The target is PduU, a bacterial microcompartment shell protein from Salmonella typhi: MERQPTTDRMIQEYVPGKQVTLAHLIANPGKDLFKKLGLQDAVSAIGILTITPSEASIIACDIATKSGAVEIGFLDRFTGAVVLTGDVSAVEYALKQVTRTLGEMMQFTTCSITRT

The starting binder is an antibody Fv: VH: QVQLVQSGAEVKKPGASVKVSCKASGYTFIYYSINWVRQATGQGLEWMGWITIYSGSTGYAQKFQGRVTMTRNTSISTAYMELSSLRSEDTAVYYCARLAFQGRDYYLDYWGQGTTVTVSS VL: QSVLTQPPSVSAAPGQKVTISCSGSSSNIGRNGVSWYQQLPGTAPKLLIYDSSTRPSGIPDRFSGSKSGTSATLGITGLQTGDEADYYCGTQNGPSRTGWVFGGGTKLTVL

The predicted pose of the binder on its target:
């Protein structure tokens, strides 16, 4: 028996490909970015998630909208991409709740939230 | 292929309850919500409520609040809708439908075949 | 009484074009996309259009949809007798997307 696999590693190998591959906050984006993304209301933050398997992005949207005052700007179930909008603190909190819930409840491998 | 297969027709007396099942196949059940919609003969579609399969959270139309219960059993990929205190006005075909979300919009992409519930004295 | 208003019936000959309107409000169609459902006699509804104008795979391109302000339109060209059905528009209600609202339905007769 090689090095003692943890329970988390054993579970992860049973359900391969479950992960949050990107979690990113854009604070105070330029207004032209909103127009190019097809977002009509100016907001103070954009949150970006990429989730595998891609259909789990639907669960991420549910978690995000229940966590605070954020809106779903975009969802692509084929790629697993999710765009959130709201003020900076609301979007950051929603990103944290999505990554935490997927990691703890559904055994996704998660990533750090990055920021620009 | 995505399928939603519902339980068979029911005949009930006023005051009884009915529980309709909706078995899902061809997709990962916990990734999608199930909505329930009914249709009386010669009438339009009436939304009753939804259940988020992952969490079991529900939201009911005001008209049915207090009489409807939506549940699921994830181990057998089955959603349920139970309507109590039945009245003759509850005679209808009851549908389950899968809620999808793409881009910025929700829609009901797959529907069960319907379950006829007849309430008569 | 439906929240979304549709004409109760429309008719046209085979090969012709028909449009079906769906009028709502700023709190539903004005904020959310519209989906269209076909219900053939004795069958469950079937999705035709989502996000106001997008066809799912398997829906012929003679079906089209559009949205403007608080109204949506389903267009059907090259009418066939098999298109005879009831057609419903639907959308999420309110800015919080907490439920569904449907039109009262439009019966299409192909004469």
């Amino acid at each position: 028996m090689e090095r003692q696999p943890t329970t988390d590693r054993m579970i992860q190998e049973y359900v391969p490909g479950k992960q949050v591959t990107l979690a990113h906050l854009i604070a105070n984006p330029g207004k032209d970015l909103f127009k190019k993304l097809g977002l009509q209301d100016a907001v103070s933050a954009i949150g970006i998630l990429t989730i595998t398997p891609s259909e789990a992005s639907i669960i991420a949207c549910d978690i995000a909208t229940k966590s605070g005052a954020v809106e779903i700007g975009f969802l692509d179930r084929f790629t697993g991409a999710v765009v959130l909008t709201g003020d900076v603190s609301a979007v950051e909190y929603a990103l944290k709740q999505v990554t935490r819930t997927l990691g703890e409840m559904m055994q996704f491998t998660t990533c750090s939230i990055t920021r620009t | 292929q995505v399928q939603l297969v519902q339980s068979g027709a029911e005949v009930k007396k006023p005051g009884a309850s009915v529980k309709v099942s909706c078995k899902a196949s061809g997709y990962t059940f916990i990734y999608y919500s199930i909505n329930w919609v009914r249709q009386a003969t010669g009438q339009g579609l009436e939304w009753m409520g939804w259940i988020t399969i992952y969490s079991g959270s529900t939201g009911y139309a005001q008209k049915f609040q207090g009489r409807v219960t939506m549940t699921r059993n994830t181990s057998i990929s089955t959603a349920y809708m139970e309507l109590s205190s039945l009245r003759s006005e509850d005679t209808a075909v009851y549908y389950c439908a899968r809620l999808a979300f793409q881009g910025r919009d929700y829609y009901l992409d797959y529907w069960g075949q319907g379950t006829t519930v007849t309430v008569s004295s | 009484q439906s929240v979304l208003t549709q004409p109760p019936s429309v008719s046209a000959a085979p090969g012709q074009k028909v449009t079906i309107s769906c009028s709502g409000s700023s709190s539903n169609i004005g904020r959310n996309g519209v989906s269209w459902y076909q219900q053939l006699p004795g069958t469950a509804p079937k999705l035709l259009i989502y996000d106001s104008s997008t066809r799912p795979s398997g829906i012929p391109d003679r079906f089209s949809g559009s949205k403007s302000g608080t109204s949506a339109t389903l267009g059907i060209t090259g009418l066939q007798t098999g298109d005879e059905a009831d057609y419903y528009c639907g959308t999420q209600n309110g800015p919080s997307r907490t439920g569904w609202v449907f039109g009262g339905g439009t019966k299409l007769t192909v004469l």

The site spans a helical face of PduU from Glu55 to Lys66, a strand from Glu71 to Asp76, and the loop residues Arg77 and Phe78, with Met105 and Met106 nearby. Binder residues carry HC (heavy chain) or LC (light chain), and unprefixed residues are the target's. Numbering is sequential along each chain. Every structure, and every gain, loss or tie, is computed rather than measured.

## Variant 1

HC Y31I and HC Y54F alter the starting design, which has no reliable placement on PduU. The binder bearing them is predicted to engage the target less tightly, though with some doubt. It cannot be placed reliably either, so contacts offer no explanation.

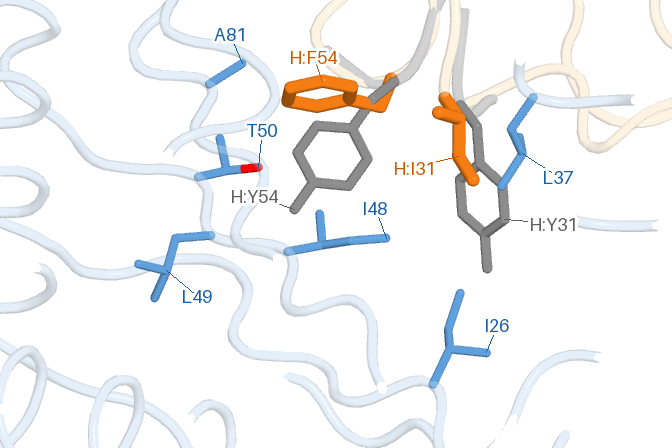
HC Y31I and HC Y54F near Ile26, Leu37 and Ile48, with the old binder overlaid on the new pose (old side chains gray, new orange, target blue). The close-ups each come from a single predicted structure, whose polar contacts are dashed; the text follows the consensus of the predictions, so the two can differ.

## Variant 2

HC S55D and LC T98K also alter the starting design. Together they greatly enhance predicted affinity, and this becomes the parent sequence, the base for further edits. A defined pose emerges, with HC Asp55 forming a salt bridge to Lys66 despite the nearby Asp62. LC Lys98 has no consistent partner here, so the aspartate is the likelier cause.

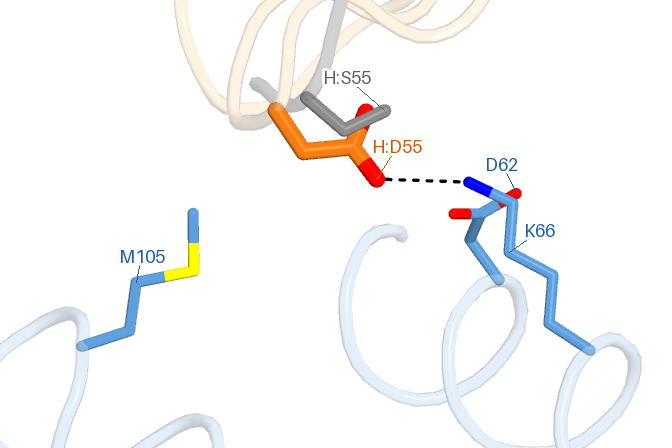
HC S55D with Asp62, Lys66 and Met105.

## Variant 3

HC Q102W replaces a glutamine that hydrogen-bonds to Asp76 and Arg77 and rests against Phe78. HC Y107Q replaces a tyrosine hydrogen-bonded to Arg77. The pair appears highly detrimental to modelled binding and is dropped. No dependable pose remains, perhaps because two partners of Arg77 change at once.

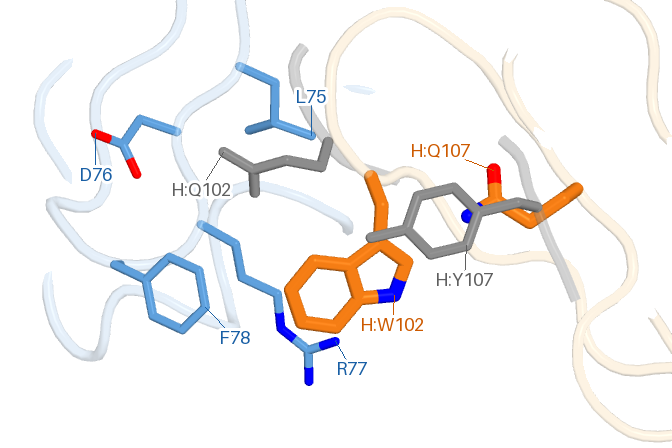
HC Q102W and HC Y107Q with Asp76, Arg77 and Phe78.

## Variant 4

HC Q102W returns with HC R98S, which removes a positive charge near Arg77. This binder is expected to hold less tightly than the parent sequence. HC Ser98 makes no lasting contact, while the tryptophan lies against Phe74, Asp76 and Phe78 without the glutamine's hydrogen bonds. Added bulk and relief of repulsion apparently fail to compensate.

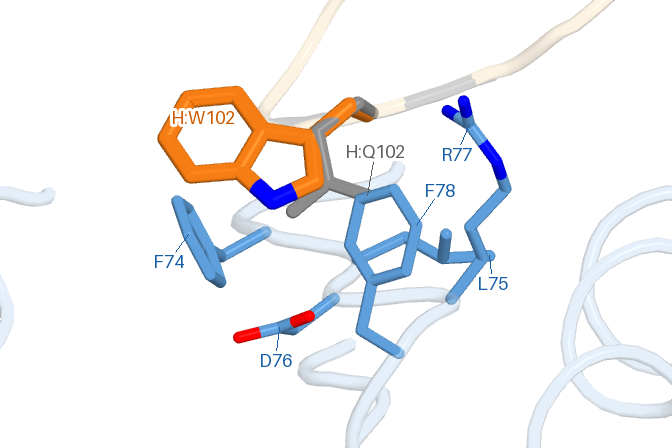
HC Q102W with Phe74, Asp76, Arg77 and Phe78.

## Variant 5

HC Y32M and HC Y107E replace two tyrosines that hydrogen-bond to Arg77; the first also bonds to Glu55 and touches Ile58. The substitutions sharply reduce predicted affinity. Methionine keeps the packing but neither hydrogen bond, and HC Gln102 loses a bond to Arg77. A new salt bridge from HC Glu107 to Arg77 seems a poor trade for that network.

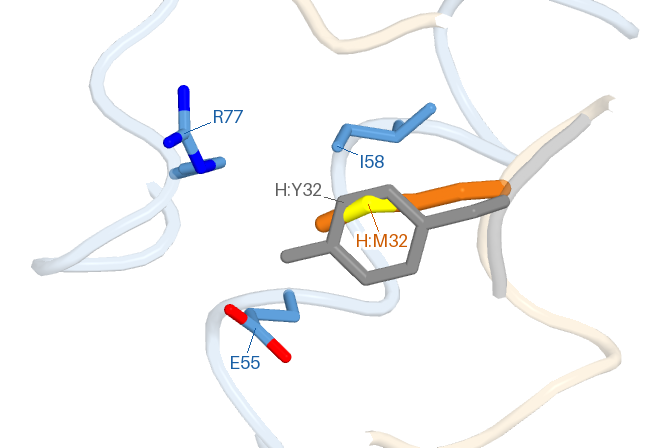
HC Y32M with Glu55, Ile58 and Arg77.

## Variant 6

HC A100S changes an alanine that grazes Arg77, and HC F101L a ring seated against Cys61, Ile72 and Leu75. The pair appears inconsequential for computed binding and is not kept. Leucine covers the same hydrophobic patch. The serine gains a hydrogen bond to Arg77 while HC Gln102 loses one, which may even out.

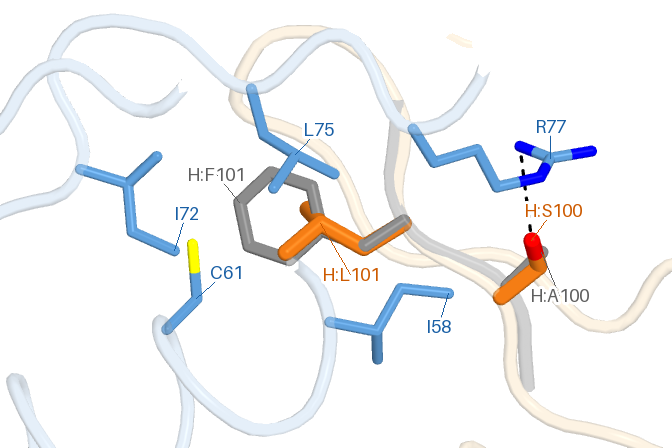
HC F101L and HC A100S with Cys61, Ile72, Leu75 and Arg77.

## Variant 7

HC Y31F and HC Y54F each remove a hydroxyl. HC Tyr31 contacts Glu55, Ala56 and Ile59, while HC Tyr54 meets Ile59, Ile63 and Met105 and hydrogen-bonds to Asp62. The binder is predicted to engage about as tightly as the parent sequence, which stays. Both rings remain on the helix, and a new salt bridge from LC Arg97 to Asp62 may offset the lost hydrogen bond.

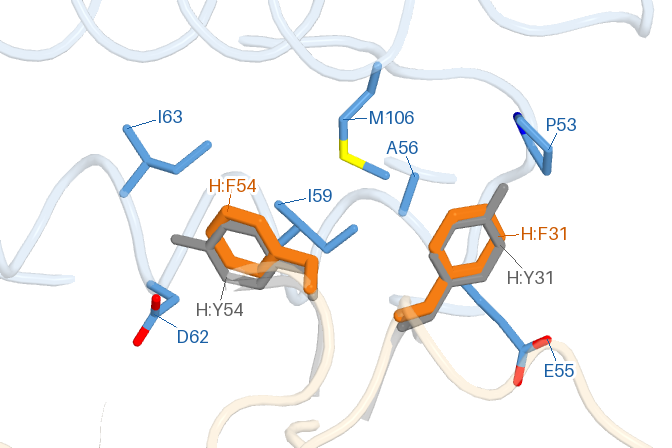
HC Y31F and HC Y54F with Pro53, Ile59, Asp62 and Ile63.

## Variant 8

HC Y31I and HC Y54F replace the same two tyrosines on the helix. These substitutions reduce predicted affinity. The isoleucine touches Glu55 and Ile58 but leaves Ala56 and Ile59. Only HC position 31 differs from variant 7, suggesting that a flat ring covers this surface better than a short, branched chain.

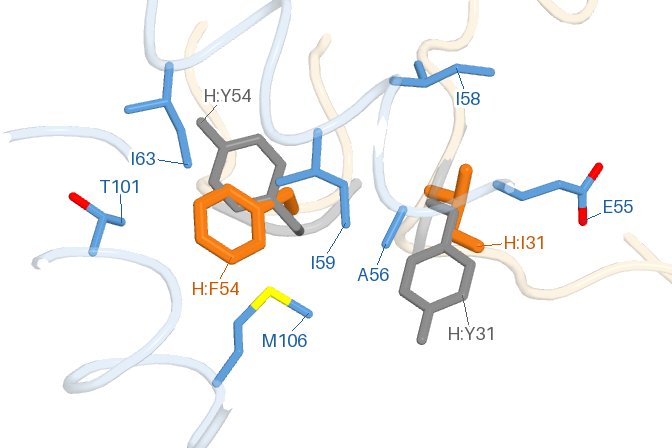
HC Y54F and HC Y31I with Glu55, Ile58, Ile59 and Ile63.

## Variant 9

HC Y31F accompanies HC R104G, which removes an arginine hydrogen-bonded to the backbones of Gly38 and Gly73. The combination appears detrimental to modelled binding. HC Phe31 keeps the tyrosine's contacts, but the glycine makes no stable ones, and the HC Phe101 backbone loses its bond to Arg77. Losing the arginine, perhaps with added loop flexibility, is the likelier cause.

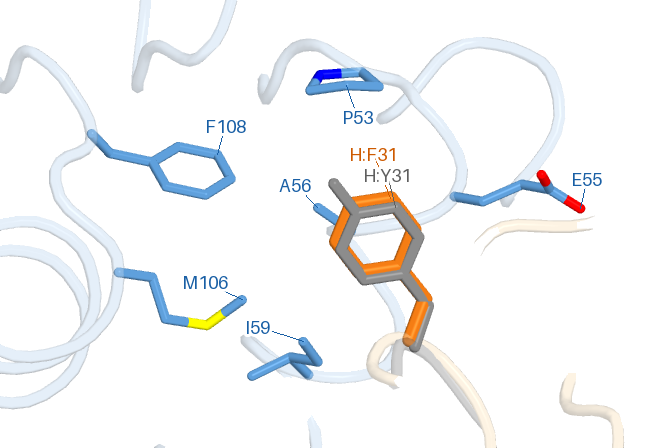
HC Y31F with Pro53, Glu55, Ala56, Ile59 and Met106.

## Variant 10

HC D55G removes the carboxylate paired with Lys66, and HC Y107F the hydroxyl bonded to Arg77. This binder is computed to engage far less tightly than the parent sequence. The glycine finds no partner, the phenylalanine only brushes Arg77, and HC Tyr54 loses its hold on Asp62. Read with variant 2, this points to the Lys66 salt bridge, although neither variant isolates it.

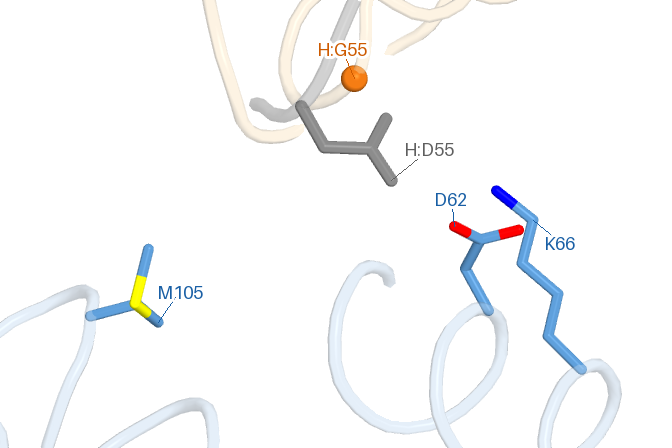
HC D55G with Asp62, Lys66 and Met105.

## Variant 11

HC F101L again replaces the ring on Cys61, Ile72 and Leu75, now with LC S52N at a position lacking regular target contact. The substitutions slightly enhance predicted affinity, and both enter the parent sequence. Leucine preserves the contacts, HC Arg104 gains one with Ile72, and LC Asn52 stays unengaged. The patch seems not to need an aromatic ring, but the source of the gain is unclear.

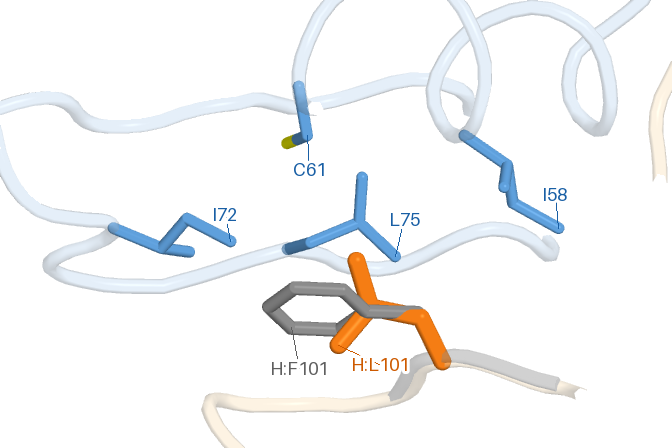
HC F101L with Ile58, Cys61, Ile72 and Leu75.

## Variant 12

HC S57D changes a serine hydrogen-bonded to Lys66, and LC G99N a glycine with no persistent contact. The edits appear inconsequential for predicted binding and are left behind. HC Asp57 forms a salt bridge to Lys66, while LC Asn99 remains free. With HC Asp55 already paired to that lysine, a second carboxylate may add little.

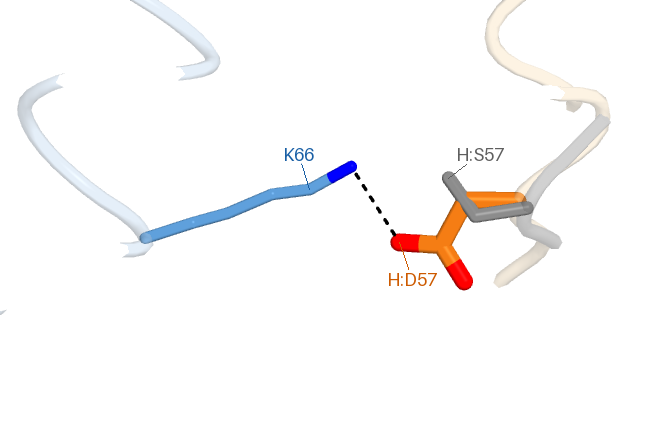
HC S57D with Lys66.

## Variant 13

HC Y31F, on the helix, comes with HC Q102T, which shortens the residue reaching Asp76, the Arg77 backbone and Phe78. The binder is expected to engage less tightly than the parent sequence. HC Phe31 retains its contacts, whereas threonine offers only a hydrogen bond to Arg77. Glutamine's longer polar reach is probably what is missed.

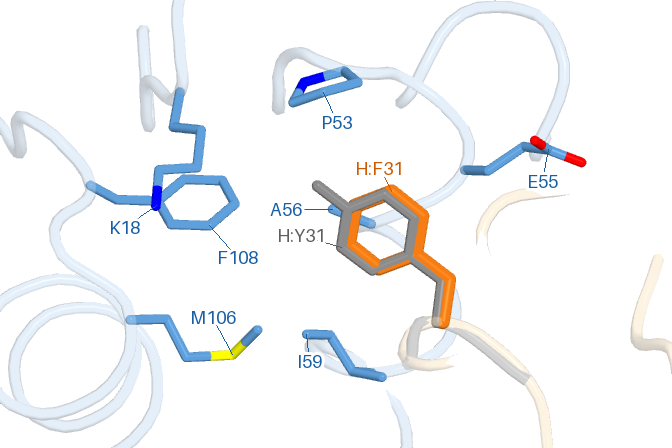
HC Y31F with Pro53, Glu55, Ala56 and Ile59.

## Variant 14

HC Y31T and HC Y32N shrink adjacent rings that cover the surface from Pro53 to Ile59 and reach Arg77. The substitutions reduce computed affinity. Threonine touches only Glu55, and asparagine scarcely meets Ile58. Both seem too small to reproduce the tyrosines' packing and hydrogen bonds.

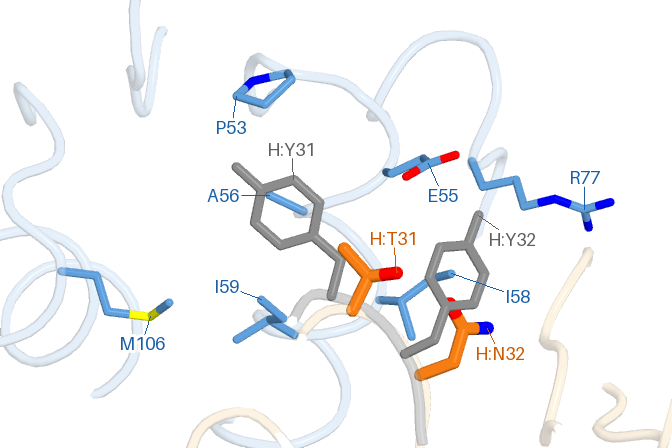
HC Y31T and HC Y32N with Glu55, Ile58, Ile59 and Arg77.

## Variant 15

HC Y32R replaces the tyrosine linking Glu55 and Arg77, and HC L101M the leucine on the hydrophobic patch. The pair appears severely detrimental to predicted binding. No trustworthy pose results, so repulsion between the new arginine and Arg77 is only a conjecture.

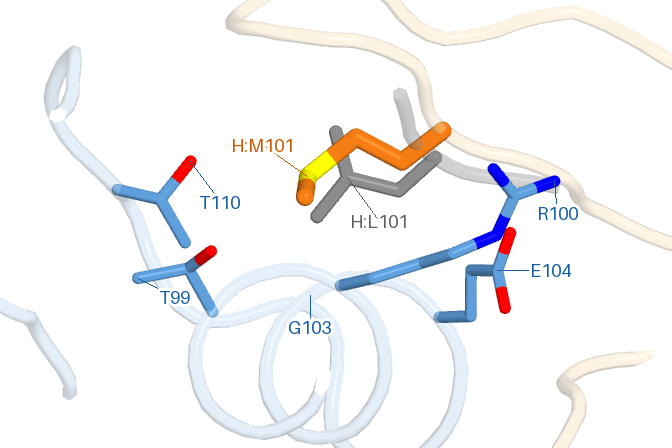
HC L101M near Thr99, Arg100 and Glu104, with the old binder overlaid on the new pose.

## Variant 16

HC Y107F removes the hydroxyl bonded to Arg77, while LC N32H changes a residue with no settled contact. The binder bearing them is predicted to engage slightly more tightly than the parent sequence, and both edits are kept. The phenylalanine skims Arg77 and the histidine has no partner, so direct contacts do not explain the gain. Elsewhere, HC Leu101 reaches Ile58 but loses its backbone bond to Arg77. Tolerance of HC Y107F further implicates HC D55G in variant 10.

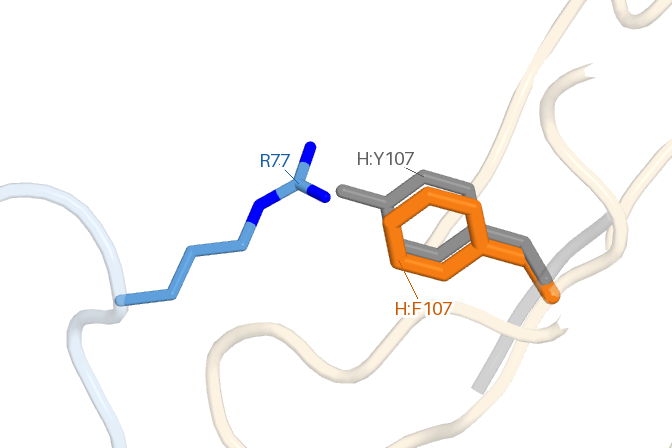
HC Y107F with Arg77.

## The design and its interface

Variant 16 is the best overall, with far stronger predicted binding than the start. It carries HC S55D, HC F101L, HC Y107F, LC N32H, LC S52N and LC T98K.

Its sequence is: VH: QVQLVQSGAEVKKPGASVKVSCKASGYTFIYYSINWVRQATGQGLEWMGWITIYDGSTGYAQKFQGRVTMTRNTSISTAYMELSSLRSEDTAVYYCARLALQGRDYFLDYWGQGTTVTVSS VL: QSVLTQPPSVSAAPGQKVTISCSGSSSNIGRHGVSWYQQLPGTAPKLLIYDNSTRPSGIPDRFSGSKSGTSATLGITGLQTGDEADYYCGTQNGPSRKGWVFGGGTKLTVL

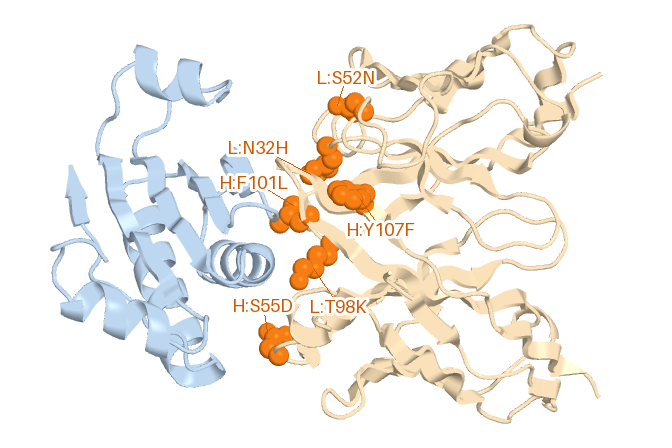
The whole complex, with PduU pale blue, the binder pale orange and side chains that differ from the start as orange spheres.

The predictions favor an interface carried mainly by the heavy chain, though paired edits leave most individual roles inferred. Along the helix, they favor aspartate at HC 55 facing Lys66, aromatic rings at HC 31 and HC 54, and tyrosine at HC 32 bridging Glu55 and Arg77. Toward the strand, they favor leucine or phenylalanine at HC 101, glutamine at HC 102 for Asp76 and the Arg77 backbone, and arginine at HC 104 to reach the target's backbone. Salt bridges from HC Asp109 to Arg77, LC Arg97 to Glu71 and LC Lys98 to Asp62 also appear in the final model, though none is tested alone.

Phenylalanine is tolerated at HC 107, and a second acid beside Lys66 shows no computed benefit. The predictions argue against shrinking the rings at HC 31 and HC 32, placing glycine at HC 55 or HC 104, and trading the hydrogen bonds of HC Tyr32 or HC Gln102 for hydrophobic bulk.